The target is a cupin domain-containing protein from Gaiella sp.

Target sequence: MSYKALDADEMNVTWGTFRMVRHELGGTAFGLNQIDFPPYKVGPEHDEMQSGQEEIYYCISGSGTLTIDGDPVELRPGRYILVSPDAKRHPEAGEDGMSFICAGGVPGGVYEPWVPPEE

Starting binder sequence: NPKELTEEEKEELAERLSEKFRYDDIEALSKLISYAERTAKKGRLPSPKTVEEWYEILVELFRKMFFDP

The predicted pose of the binder on its target:
Amino acid sequence: MSYKALDADEMNVTWGTFRMVRHELGGTAFGLNQIDFPPYKVGPEHDEMQSGQEEIYYCISGSGTLTIDGDPVELRPGRYILVSPDAKRHPEAGEDGMSFICAGGVPGGVYEPWVPPEE
Amino acid sequence: NPKELTEEEKEELAERLSEKFRYDDIEALSKLISYAERTAKKGRLPSPKTVEEWYEILVELFRKMFFDP
Repeated sequence: MSYKALDADEMNVTWGTFRMVRHELGGTAFGLNQIDFPPYKVGPEHDEMQSGQEEIYYCISGSGTLTIDGDPVELRPGRYILVSPDAKRHPEAGEDGMSFICAGGVPGGVYEPWVPPEE
Repeated sequence: NPKELTEEEKEELAERLSEKFRYDDIEALSKLISYAERTAKKGRLPSPKTVEEWYEILVELFRKMFFDP
């Protein structure tokens, strides 16, 4: 297979919130999720020390905030944010909700793709 | 065989996960716990023998499903 293309509305949406885009397309080299928050949704806080991933967040539509080590950084269409693995971050959607992507890879290392076990 | 969780234990696990991740979507946490139970019973996750082992598995599963792209 030389390529695979899917529209977002052709992908599974896990718990009404996120699309595992890399998994849906069958990629293996880096991670990419799309996350859709309703208005004011607060996402969970975490770092990426266990994975070792650096990540880039990008807002597709709507707006919100990515709080990084306590520093609120605006997420809005056209803005890219690089976050190191050791930073604690959480996203929060504004009044119109927020659709954003998060891409991840391992600096100097190997990305290890993961799939949910079948239930 | 994994330890069977009581409803009280599931509520406690959901609260612990909510506190750890500063995440207030209890319905999503409950769905994660139910998914983990079904999957562990089929041998597709480690087989936790205590509530603490369940918590450790759930933390890892949460990170893999919600955070790691």

All the structures here are predicted, and every effect on binding is computed from them, not measured.

We begin with Met65→Ile, in the binder's third helix, where methionine rests against the target's Trp15 and Trp114. Predicted binding after this substitution remains comparable. Isoleucine keeps those contacts and adds the target's Phe18 and Pro116, while the binder's Leu45 loses the target's Pro117. Either hydrophobic side chain seems to suit this aromatic patch, and the starting sequence remains our working design.

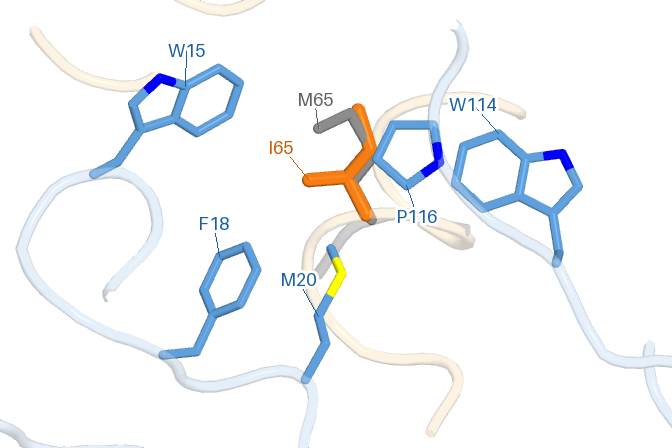
Met65→Ile near the target's Trp15, Phe18, Trp114 and Pro116, with the old side chain gray, the new one orange and target residues blue. The close-ups each come from a single predicted structure, whose polar contacts are dashed; only those that persist from model to model count as bonds in the text.

Next we pair Asp68→Ser with Pro69→His, in the binder's tail. The aspartate sits near a like charge, the target's Glu48, and the proline nestles among target residues including Gly31, Gln53 and Cys102. When it comes to this pair, modelled binding stays where it was. Serine removes the charge and makes a backbone hydrogen bond to the target's Asn33. Histidine hydrogen-bonds to the target's Glu55 but gives up several of proline's contacts. Gains and losses may cancel, and we keep neither.

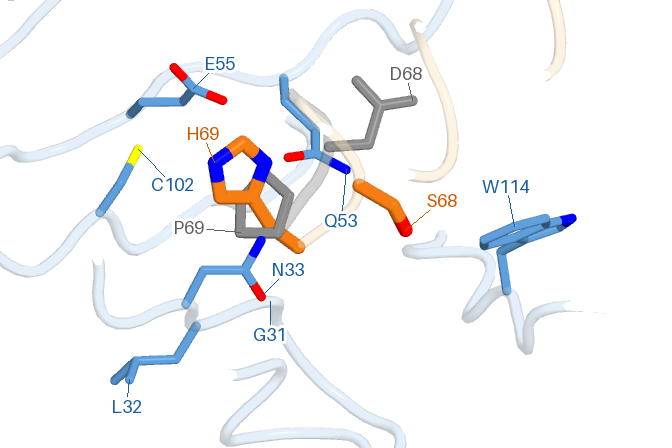
Asp68→Ser and Pro69→His with the target's Gly31, Asn33, Gln53, Glu55 and Cys102.

Now take Arg22→Lys with Phe66→Met. The arginine, in the loop after the first helix, forms a salt bridge with the target's Glu45, and the phenylalanine, in the third helix, touches the target's Trp15 and Phe18. In terms of predicted binding, this is a large improvement over the working design. Lysine keeps the salt bridge, methionine touches only Trp15, and the binder's Asp68 gains a backbone hydrogen bond to the target's Asn33. Perhaps flexible methionine lets the tail settle, but we cannot credit either substitution separately. Both enter the working design.

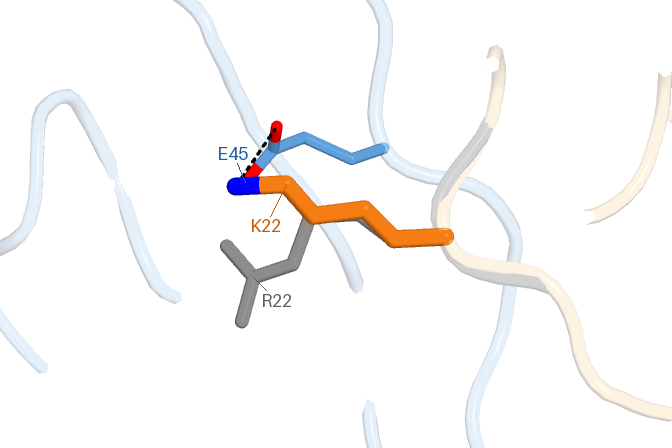
Arg22→Lys beside the target's Glu45.

In the second helix, we try Leu32→Ile, where leucine leans on the target's Trp15. Computed binding deteriorates. Isoleucine still reaches that tryptophan, but the binder's Met65 loses the target's Met20. Branching close to the backbone may fit this helical position less well, so leucine stays.

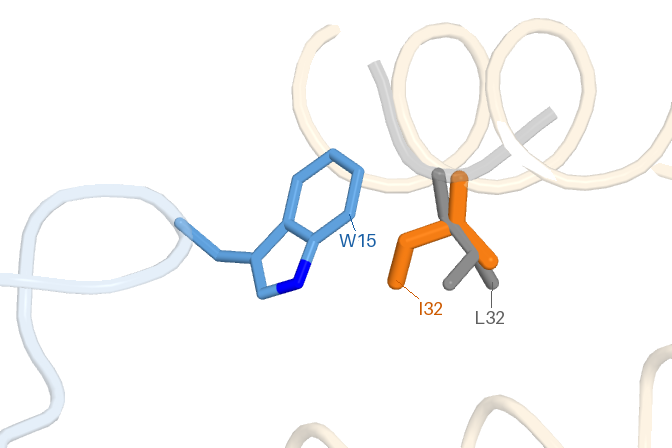
Leu32→Ile beside the target's Trp15.

Back in the tail, we make Asp68→Glu. The aspartate has its backbone bond to the target's Asn33 and still lies near Glu48. Here, predicted binding gets better. Glutamate keeps the bond and the like-charged neighbor, but now lies against the target's Glu48 and Ser51, while the binder's Glu60 gains a hydrogen bond to the target's Gln50. With the charge unchanged, the extra reach is the likely benefit. Glu68 joins the working design.

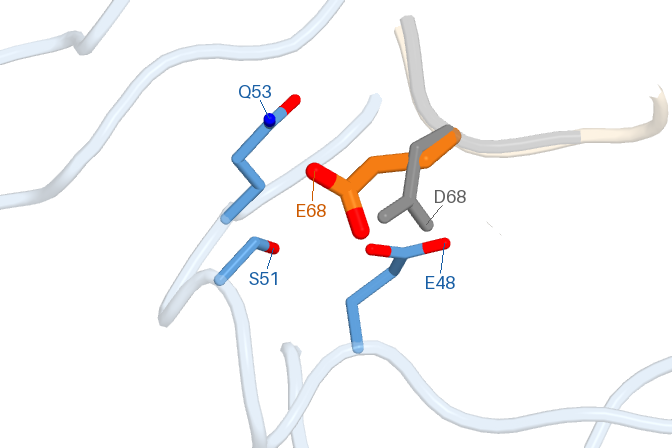
Asp68→Glu among the target's Glu48, Ser51 and Gln53.

The next variant combines Arg38→Asn with Glu68→Tyr. The arginine, in the second helix, makes a salt bridge with the target's Glu119, and the glutamate has the contacts we just saw. For modelled binding, this is a long step backward. Asparagine offers Glu119 a neutral hydrogen bond, while tyrosine reaches the target's Tyr111 and Trp114 and bonds to Gln53 and the backbone of Glu112. The lost charge pair or the bulky ring could be responsible, and we drop both substitutions.

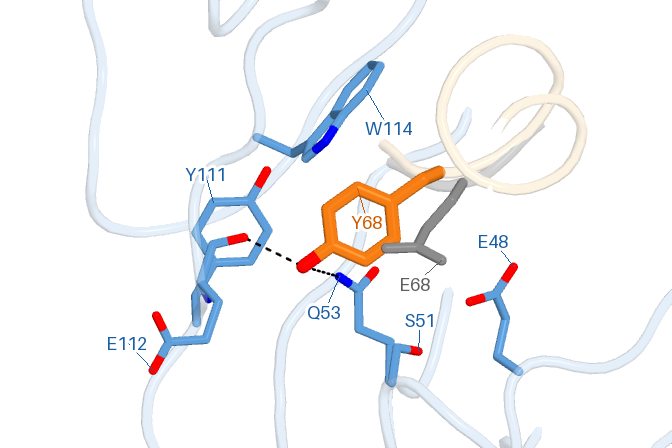
Glu68→Tyr with the target's Glu48, Ser51, Gln53, Tyr111 and Trp114.

Consider Phe67→His, where the tail's phenylalanine lies against the target's Pro44, His46 and Glu48. Predicted binding after this substitution deteriorates sharply. Histidine still touches Pro44 and His46, and even hydrogen-bonds to His46 and Glu48. The site seems to value a nonpolar ring above those bonds, so we retain phenylalanine.

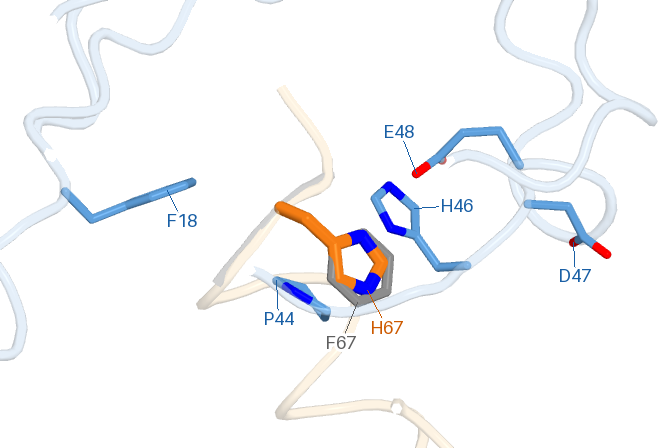
Phe67→His with the target's Phe18, Pro44, His46 and Glu48.

Now we couple Phe21→Ser with Glu68→Asp. Phe21, in the first helix, bonds backbone to backbone with the target's Glu45, while Glu68 lies against the target's Glu48 and Ser51. With this pair, computed binding gets much worse. Serine keeps the backbone bond and touches the target's Pro44. Aspartate loses glutamate's snug contacts and sits near the negative charges of the target's Glu48 and Glu55. That fits our earlier comparison at position 68, though serine may also contribute. We keep neither.

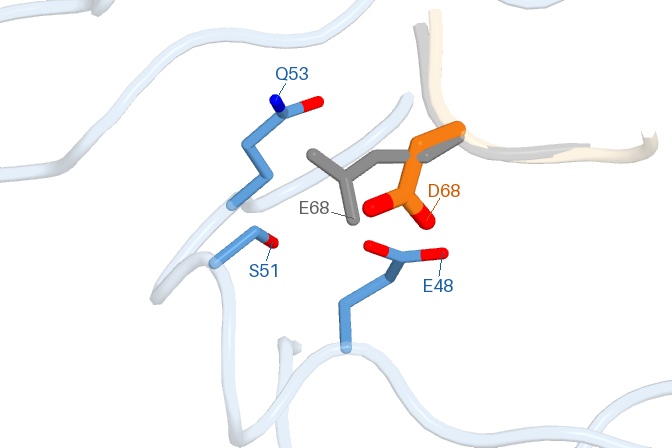
Glu68→Asp near the target's Glu48, Ser51 and Gln53.

We turn to Leu45→Gln with Arg63→Glu. The leucine, in the loop after the second helix, touches the target's Pro117. The arginine, in the third helix, engages the target's Asp47 backbone and Gln50 and forms a salt bridge with Glu48. In predicted binding, this variant falls far behind the working design. Glutamine only grazes Pro117, and glutamate hardly reaches Gln50. Reversing a charge beside an acidic loop is plausibly costly, as is losing a hydrophobic contact, but we cannot divide the blame. Both are discarded.

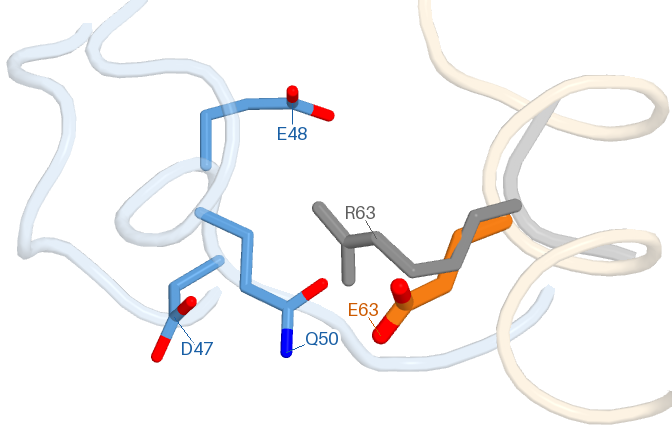
Arg63→Glu by the target's Asp47, Glu48 and Gln50.

Next come Phe67→Lys and Glu68→Trp, replacing the tail residues that between them touch the target's Pro44, His46, Glu48 and Ser51. Modelled binding deteriorates greatly. Lysine gains a salt bridge with Glu48 but loses Pro44, and tryptophan merely brushes the target's Asn33. Lost nonpolar contact and excess bulk could both matter, and the working design stands.

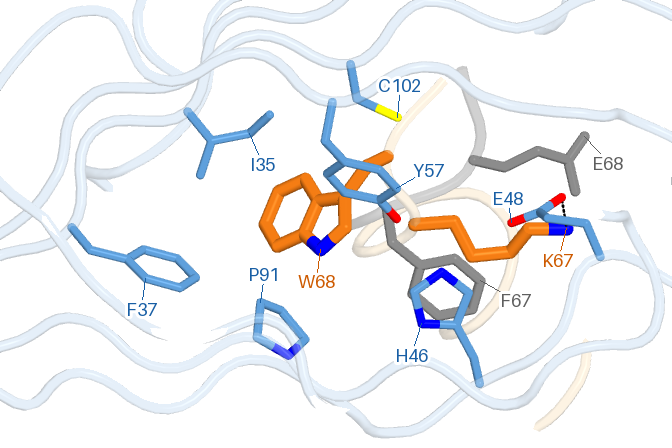
Phe67→Lys and Glu68→Trp with the target's Ile35, Phe37, His46, Glu48 and Tyr57.

Now we make Phe21→Leu alone, at the residue whose backbone bonds to the target's Glu45. When it comes to this substitution, predicted binding gets much worse. Leucine keeps that bond, so the local contacts do not explain the result. Farther away, the binder's Arg63 and Phe67 lose contacts with the target's Asp47 and Glu48, respectively. The ring may support the binder's own shape, and we leave it in place.

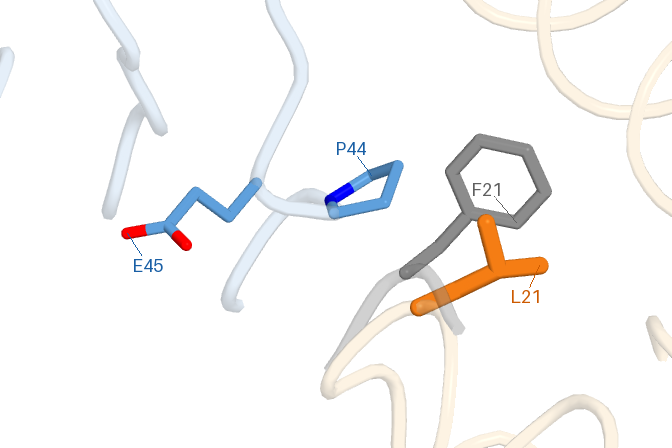
Phe21→Leu beside the target's Pro44 and Glu45.

In the second helix we try Tyr35→Asn. Tyrosine touches the target's Trp15, Pro117 and Glu119 and hydrogen-bonds to the Pro117 backbone. In terms of computed binding, this is a major setback. Asparagine reaches only Glu119, and the binder's Arg38 and Lys42 lose their bonds to that residue. A short side chain apparently cannot span this surface, so tyrosine stays.

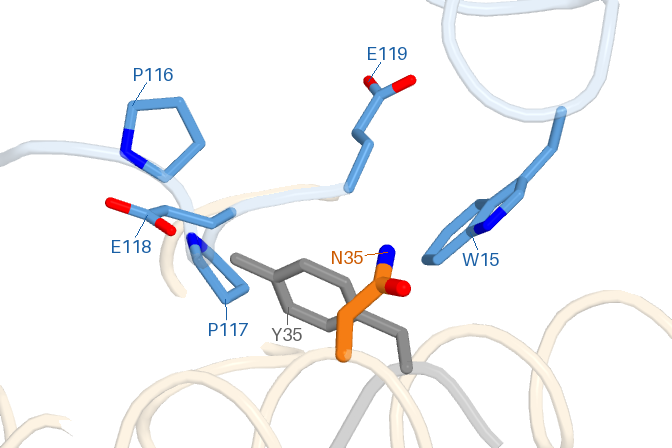
Tyr35→Asn with the target's Trp15, Pro117 and Glu119.

Then there is Tyr23→Leu, in the loop after the first helix. This tyrosine lies along the target's Lys41, Gly43 and Pro44 and hydrogen-bonds to Lys41. Predicted binding after the substitution deteriorates markedly. Leucine touches only Gly43, probably because it lacks both the flat ring and the hydroxyl. We do not adopt it.

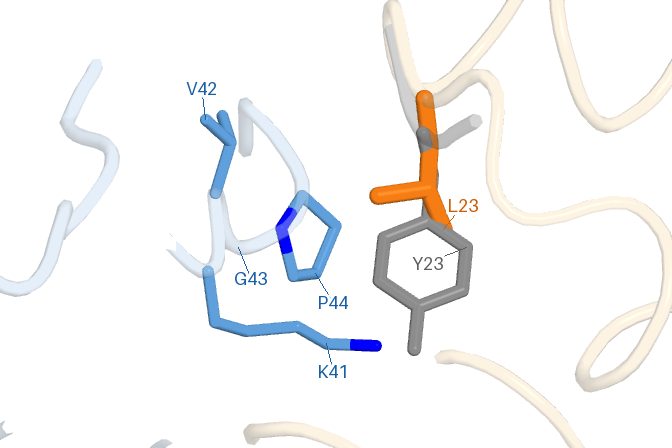
Tyr23→Leu along the target's Lys41, Gly43 and Pro44.

With Glu60→Thr, we replace a third-helix residue that hydrogen-bonds to the target's Gln50. This time, modelled binding stays about where it was. Threonine makes no lasting contact with the target, but the binder's Arg63 picks up a bond to Gln50, which may compensate. The working design keeps glutamate.

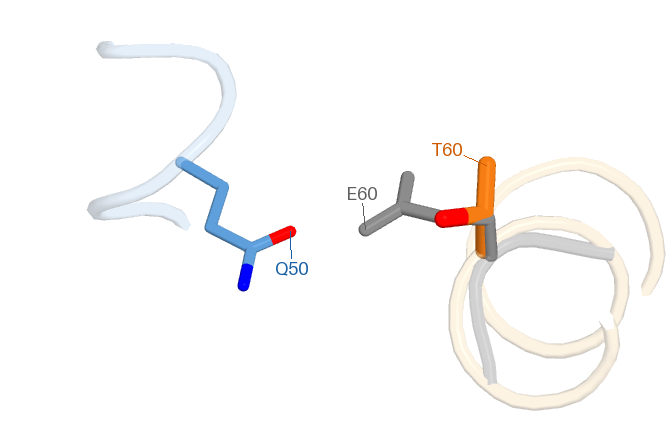
Glu60→Thr near the target's Gln50.

Now take Phe21→Lys with Lys22→Tyr. Both original residues meet the target's Glu45, the first by its backbone bond and the second by resting against it. For predicted binding, this is a large step down from the working design. Both contacts disappear, leaving tyrosine against the target's Pro44 and lysine just skimming it. Losing hold of Glu45 is a likely cause, though either substitution could be behind that. Neither goes forward.

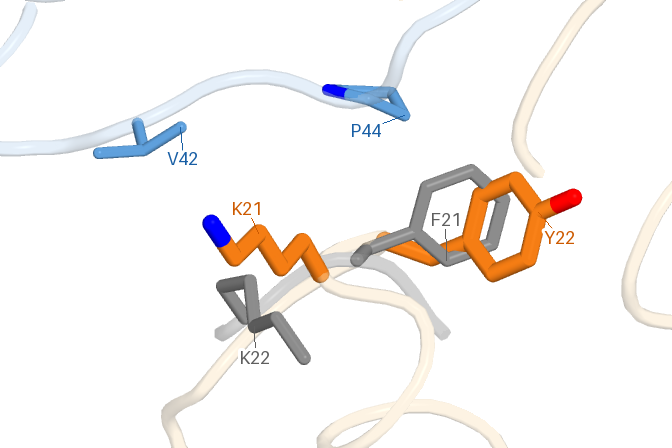
Phe21→Lys and Lys22→Tyr near the target's Val42 and Pro44, with the earlier binder superposed on the variant.

We also try Tyr35→Val, again replacing the ring that spans the target's Trp15, Pro117 and Glu119. Computed binding deteriorates steeply. Valine touches Pro117 and Glu119 but loses Trp15 and the hydrogen bond, and the binder's Lys42 lets go of Glu119. Short side chains, polar or nonpolar, appear unable to stand in for this tyrosine, and we keep it.

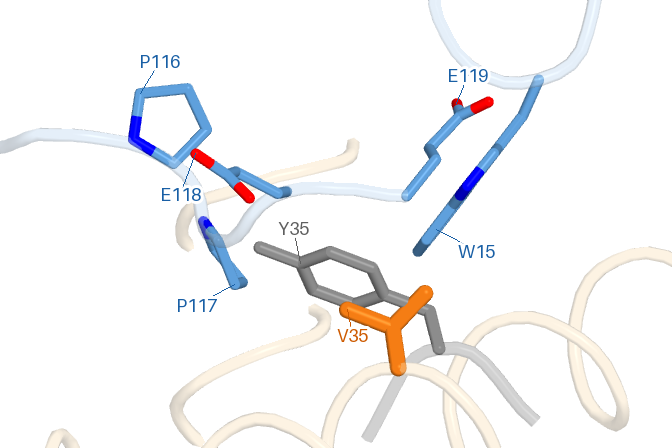
Tyr35→Val with the target's Trp15, Pro117 and Glu119.

Our best design therefore carries Arg22→Lys, Phe66→Met and Asp68→Glu. It is predicted to bind far better than the starting one, with a confidently modelled interface.

Final sequence: NPKELTEEEKEELAERLSEKFKYDDIEALSKLISYAERTAKKGRLPSPKTVEEWYEILVELFRKMMFEP

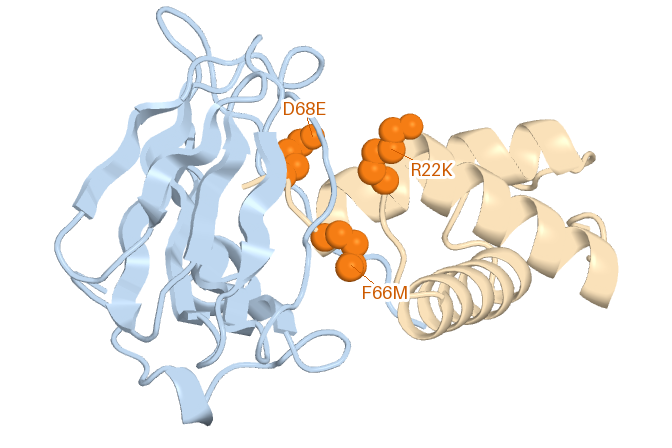
The whole final complex, with the target pale blue, the binder pale orange and the side chains that differ from the start as orange spheres.

So what does this target want? The predictions favor binder tyrosines at 23 and 35, whose rings and hydroxyls engage the target's Lys41 loop and its Pro117 region, respectively. They favor phenylalanine at 67, against the target's Pro44 and His46, and at 21, for less obvious reasons. Around the target's Trp15, they prefer leucine at 32 and accept methionine or isoleucine at 65. Lys22 and Met66 are favored as a pair, and glutamate beats aspartate at 68, while position 60 tolerates threonine.

On the less certain evidence of paired substitutions, the predictions also favor keeping Arg38 and Arg63 opposite the target's acidic residues, keeping Leu45, and avoiding large aromatics at 68. Above all, they argue against trading the binder's rings at 21, 23, 35 and 67 for smaller or more polar side chains, even when a new hydrogen bond is on offer.